# Side-chain swaps in a minibinder against a ketosteroid isomerase-like protein

The target is a ketosteroid isomerase-like protein from Actinomycetes: MNRATEALFERYHAAWVGHDPDAIAGMHSVGSVFHVHTGQEPAHGREAIRQSAAHVFELVPDLGFEPVSLRVGEDYWVAEWKMTGTTSAGVPVEIDLVDVVSVEDGLVAGKQSYVDGAAMRAAMGG

The starting binder has 66 residues: SNFSPETKKIAKEGLEIFKKDGLEGAKDFIKKQMEARKNSKQAVEELKIVKASLSMEAVREKQRNQ

Computed backbone of the complex, before any changes:
């Protein structure tokens, strides 16, 4: 649909696949919000978002994503994933999730991640 | 696009395999290239991104054809 938003998606996803918290945070707007819906508080702003991404990469050093679907609008995307890997404690990660992402001025303004809470707790301890 | 020249060459070959043999053949090819280069963290990380790009291309093709 919108080529600019799809290009941002490609760069943003590449930053997650490459485990690059600085690149991830740099693609978020200054007031952006990243919220993983597992009972944790949202991360507000680039530094909190960088720290949240860095923490996930520490927990799952081989974190990857198998895509299930992608729908890109003019100022949003919705992506379904299977999150994969092995935690540093040796626990397998296989977690279904969906990201609902809003885009403003070529940057990620918000990312809501809705996850399989039971699978998340089993892999990450809660 | 900022990948090493070797990773760029592998990515091009992986795309050709995808077109000919489908996603699973292309992923297997990339996996073998990663194993061959397991002592280079940069090469492995770059090839993970290549594999992710191929997986996404398969999703786009599936959605286009539904």
């Amino acid at each position: 649909m919108n080529r600019a938003t799809e290009a941002l998606f490609e760069r943003y996803h590449a930053a997650w696949v490459g485990h690059d918290p600085d690149a991830i945070a740099g693609m978020h707007s200054v007031g952006s919000v990243f919220h993983v819906h597992t009972g944790q508080e949202p991360a507000h702003g680039r530094e909190a978002i960088r720290q949240s991404a860095a923490h996930v990469f520490e927990l799952v050093p081989d974190l990857g994503f198998e895509p299930v679907s992608l729908r890109v609008g003019e100022d949003y995307w919705v992506a379904e994933w299977k999150m994969t890997g092995t935690t540093s404690a040796g626990v397998p990660v296989e977690i279904d999730l969906v990201d609902v992402v809003s885009v403003e001025d070529g940057l990620v303004a918000g990312k809501q991640s809705y996850v399989d809470g039971a699978a998340m707790r089993a892999a990450m301890g809660g | 696009s900022n990948f090493s020249p070797e990773t760029k060459k592998i990515a091009k070959e992986g795309l050709e395999i995808f077109k000919k043999d489908g996603l699973e053949g292309a992923k297997d090819f990339i996996k073998k290239q990663m194993e061959a280069r397991k002592n280079s963290k940069q090469a492995v990380e770059e090839l993970k991104i290549v594999k992710a790009s191929l997986s996404m291309e398969a999703v786009r093709e599936k959605q286009r054809n539904q």

The site combines a helical stretch of the target, including F9, A14, V17 and G18, with strands carrying P67 through R71 and W81. It is largely nonpolar, bordered by acidic E6, E10 and D20, and the binder lays its third helix across it.

All structures and binding outcomes here come from computation, with no experimental measurement behind them. Each mutant is compared with the template, the best design up to that point.

## K27A and V59M

The pair K27A and V59M is strongly disfavored by the calculation. Binder K27, in helix 2, has no steady target partner, while V59 rests on target P67 and S69. The mutant cannot be placed reliably. Methionine may be too long for this strand surface, but neither swap is tested alone.

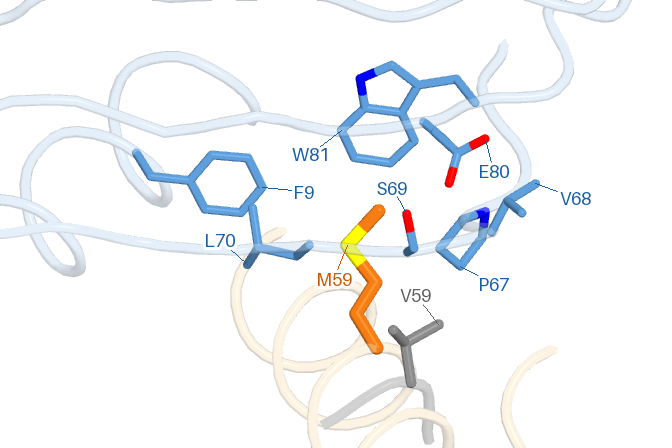
V59M near target P67 and S69, with the old side chain gray, the new one orange and target residues blue. Only one of the repeated predictions is pictured each time, with dashes for its possible hydrogen bonds; the text goes by what most predictions agree on, which may be fewer bonds.

## R60Y and Q63V

Swapping R60Y and Q63V together is heavily disfavored. In the template, R60 forms a salt bridge with target E10, and Q63 hydrogen-bonds to the backbone of target L70. Tyrosine lacks the charge and valine the amide, which may explain why no dependable pose emerges.

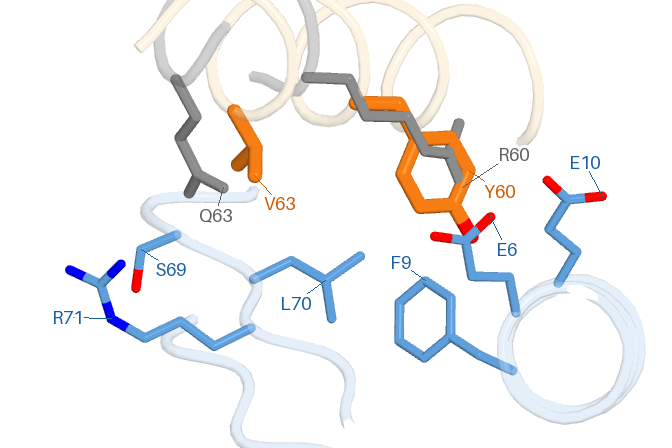
R60Y and Q63V near target E6, E10 and L70.

## S55V

The calculation disfavors S55V. The binder's serine lies against target P67, and with valine the binding geometry becomes uncertain. A branched side chain may crowd the proline ring.

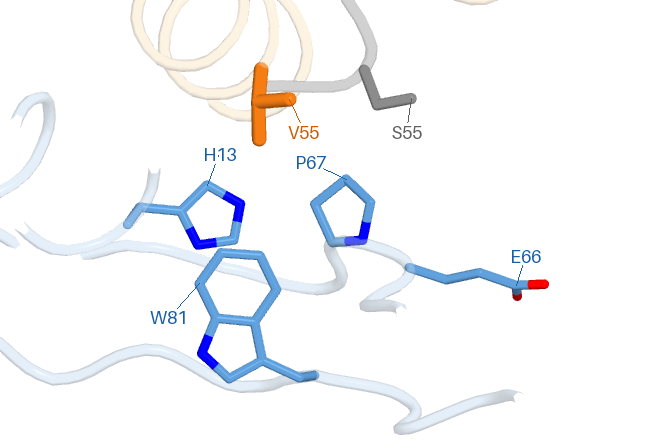
S55V beside target H13, P67 and W81.

## Q63L

Q63L is strongly disfavored. Leucine is about the size of glutamine, but its side chain cannot hydrogen-bond to the backbone of target L70. This swap alone leaves the complex poorly defined, suggesting that the bond helps anchor the helix.

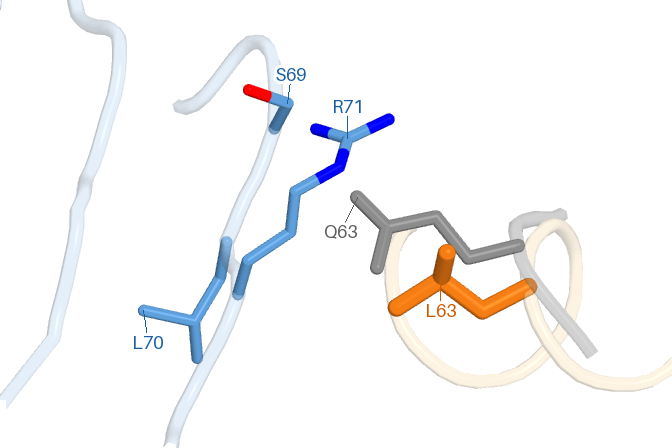
Q63L laid onto the template's pose, near target S69, L70 and R71.

## M56V

M56V is favored by the calculation and joins the template. Binder M56 touches target F9, P67, L70 and W81. Valine keeps all but L70, against which binder R60 now packs. The compact, less flexible side chain may fit this hydrophobic patch while leaving room for the arginine.

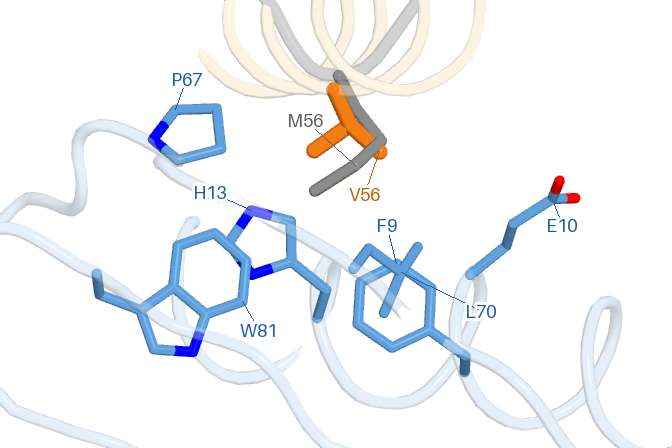
M56V among target F9, P67, L70 and W81.

## Q63D

The Q63D mutant is disfavored by a wide margin. The template's Q63 touches target S69 and bonds to the L70 backbone, whereas aspartate yields no trustworthy pose. Shorter, negatively charged and lacking an amide donor, it probably cannot reproduce that bond.

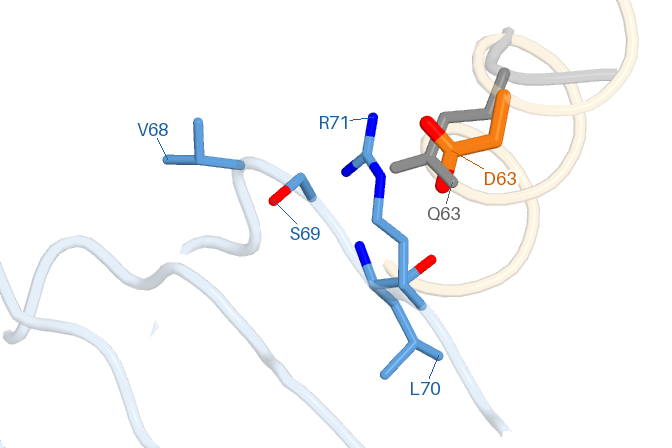
Q63D laid onto the template's pose, beside target S69 and L70.

## R60N

The calculation strongly disfavors R60N. Binder R60 pairs with target E6 and E10 in this template and leans on L70. Asparagine offers neither the charge nor the reach, a likely reason the mutant's placement is uncertain.

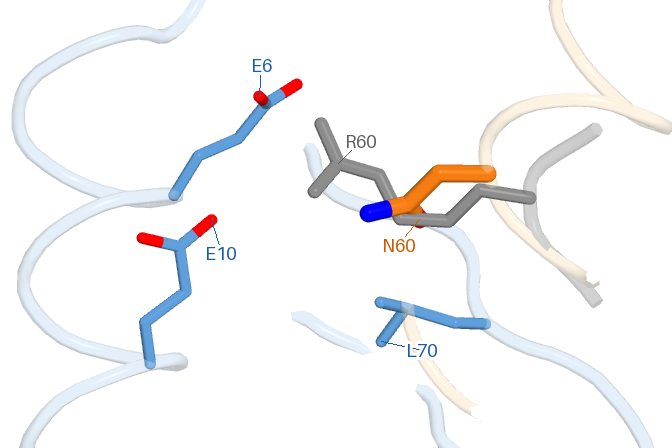
R60N laid onto the template's pose, with target E6, E10 and L70.

## K48L and V59L

Together, K48L and V59L are heavily disfavored. Binder K48 only grazes target V17, while V59 sits on target P67 and S69. No reliable complex results. As with methionine, extra bulk at 59 may be responsible, although K48L could contribute.

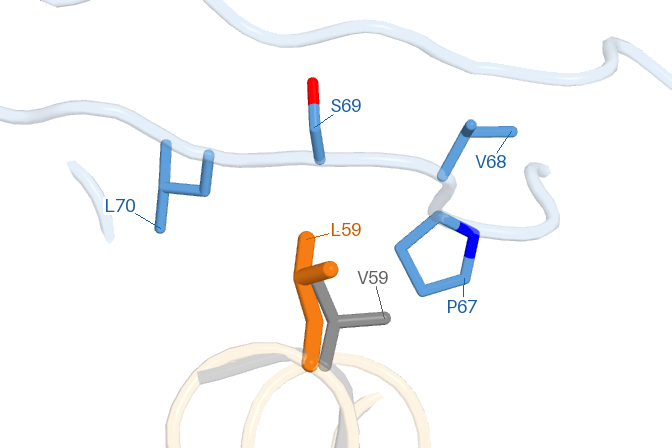
V59L laid onto the template's pose, near target P67 and S69.

## D28E and E45K

The pair D28E and E45K is strongly favored by the calculation, and both swaps are carried forward. Binder position 28, in helix 2, has no steady target contact before or after. E45 has none either, but K45 packs against target G18. Reversing this charge near target D20 plausibly relieves repulsion, though the gain cannot be assigned to either swap alone.

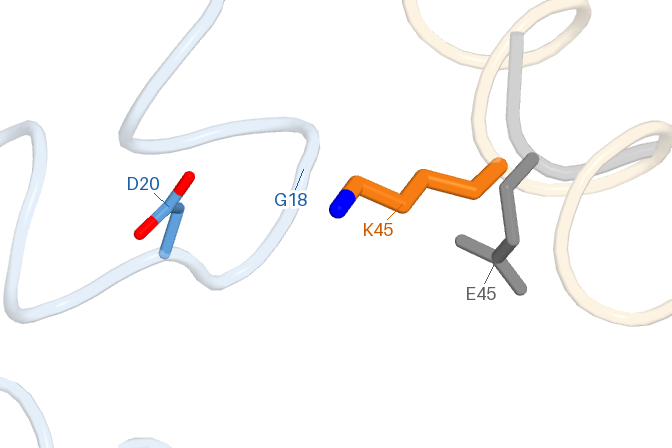
E45K near target G18 and D20.

## I49A

I49A is disfavored. The binder's isoleucine spans target A14, V17 and G18, while alanine reaches only A14. Binder K45 gains a salt bridge with target D20, but this apparently does not make up for the lost nonpolar packing.

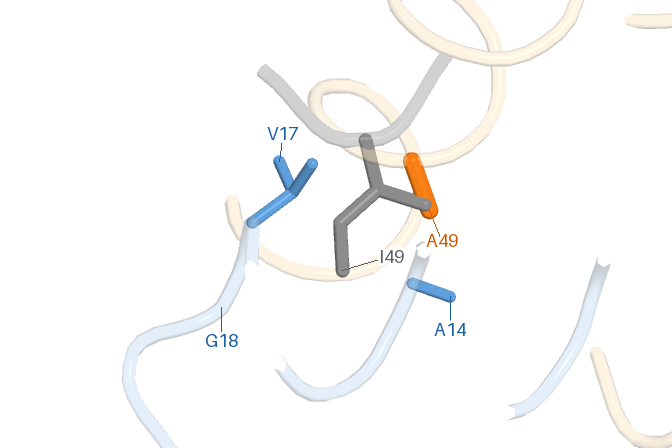
I49A opposite target A14, V17 and G18.

## K45M and V56L

The calculation disfavors K45M combined with V56L. Binder M45 still touches target G18, and L56 adds target H13 to F9, P67 and W81. Elsewhere, binder K27 gains a salt bridge with target E66, but I49 loses target G18 and R60 loses target L70. Leucine may displace the helix, or the missing charge at 45 may matter; this mutant cannot separate the two.

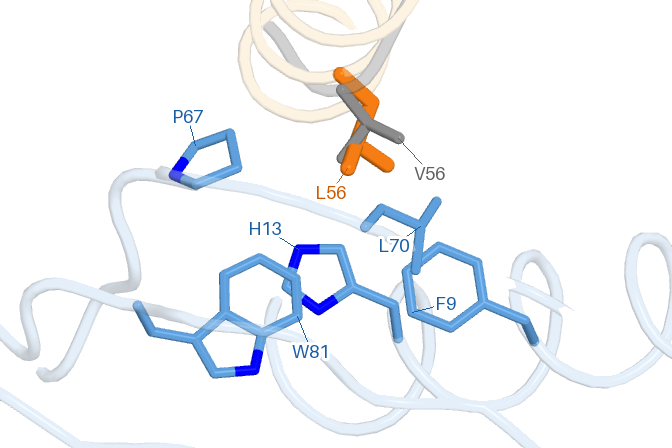
V56L among target F9, H13, P67 and W81.

## S55W and R60H

S55W with R60H is strongly disfavored. In the template, S55 meets target P67, while R60 pairs with target E6 and touches L70. The mutant has no well-defined pose. Tryptophan may be too bulky, and histidine, short and mostly neutral, is probably a poor partner for the glutamate.

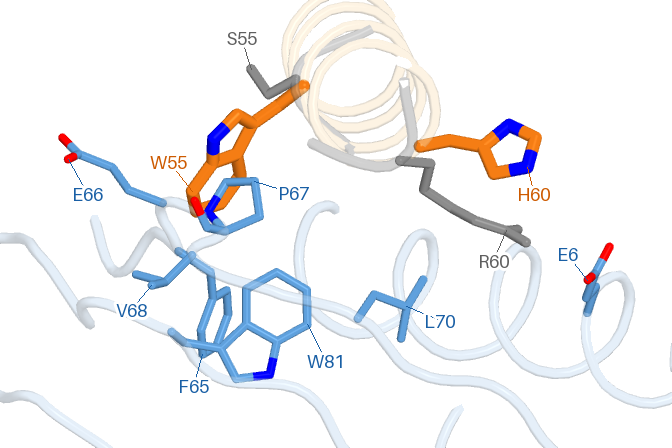
S55W and R60H laid onto the template's pose, near target E6, P67 and L70.

## A36L

The calculation is essentially indifferent to A36L, and the template keeps alanine. Neither side chain at this helix 2 position makes steady contact with the target, consistent with the neutral result.

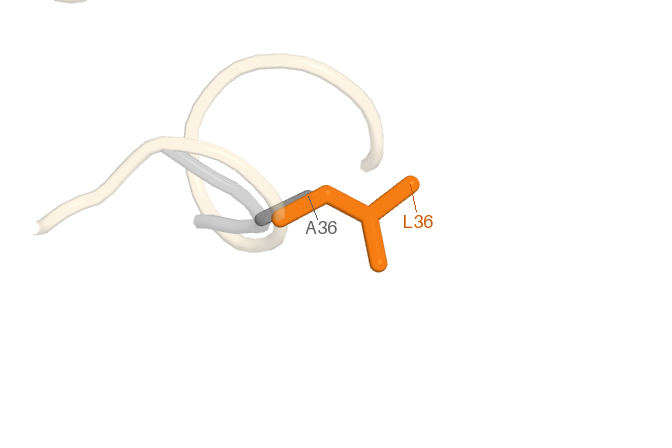
A36L, with no target residue close enough to be drawn.

## V59S and Q63W

V59S and Q63W together are disfavored by a large margin. Binder V59 covers target P67, V68 and S69, and Q63 touches S69 while bonding to the target's L70 backbone. Serine would offer less nonpolar surface, and tryptophan replaces the amide with a large ring system. Either could explain why the mutant cannot be positioned reliably.

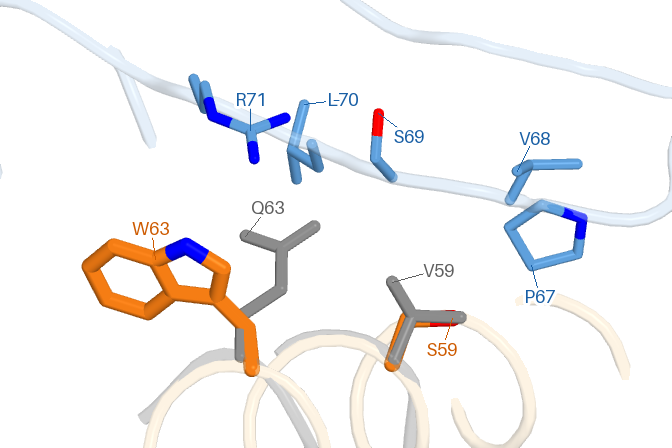
V59S and Q63W laid onto the template's pose, along target P67 through R71.

## A52V

The calculation heavily disfavors A52V. Valine touches target V17 just as alanine does, but binder I49 loses target G18 and binder V56 loses target F9. Losses on both sides suggest that the added bulk props the helix away from the surface.

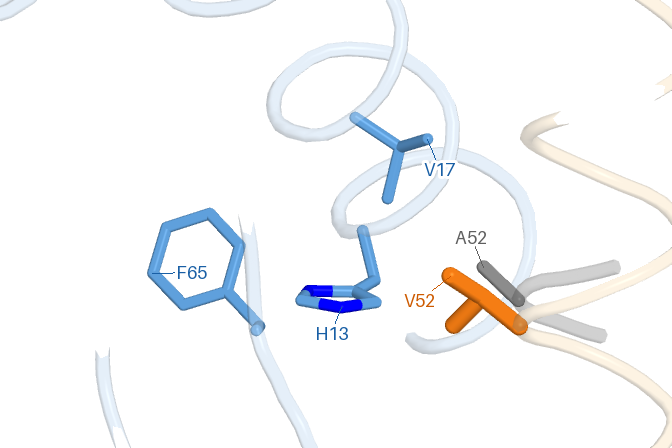
A52V near target H13, V17 and F65.

## K45S and A52T

The mutant carrying K45S and A52T is strongly disfavored. The template's K45 and A52 touch target G18 and V17, respectively, while the mutant gives no dependable pose. Threonine branches like valine and may crowd the same spot, though losing the lysine could also contribute.

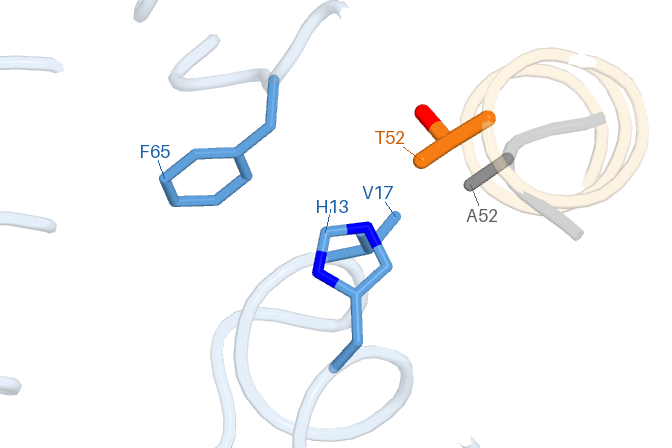
A52T near target H13, V17 and F65.

## The resulting design

The best design of the series carries D28E, E45K and M56V, and the calculation strongly favors it over the start.

Its sequence is: SNFSPETKKIAKEGLEIFKKDGLEGAKEFIKKQMEARKNSKQAVKELKIVKASLSVEAVREKQRNQ

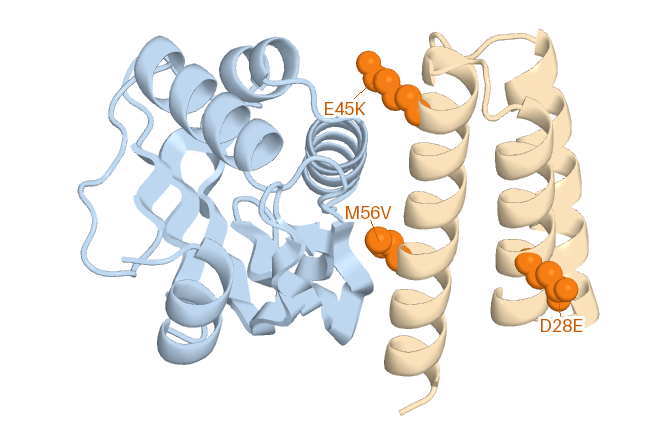
The whole final complex, with the target pale blue, the binder pale orange and the side chains from D28E, E45K and M56V as orange spheres.

## What this target wants from a binder

The predictions favor one helix, confidently placed in the final model, with compact side chains at its center. Binder A52 meets target V17, S55 meets P67, V56 sits among F9, P67 and W81, and V59 covers P67 through S69. Extra bulk is best avoided at 52 and 55, and valine is preferred to methionine at 56. The case for valine at 59 rests only on double mutants.

At one end, the predictions favor a larger hydrophobic residue, binder I49, over target A14, V17 and G18. Lysine appears to suit binder position 45, near target G18 and D20, although it is never tested alone.

At the other end, they favor a long, positive side chain, binder R60, for target E6 and L70, and the amide of binder Q63 for the L70 backbone. Every mutant that replaces either is strongly disfavored, so swaps that give up this charge, reach or hydrogen bond are best avoided.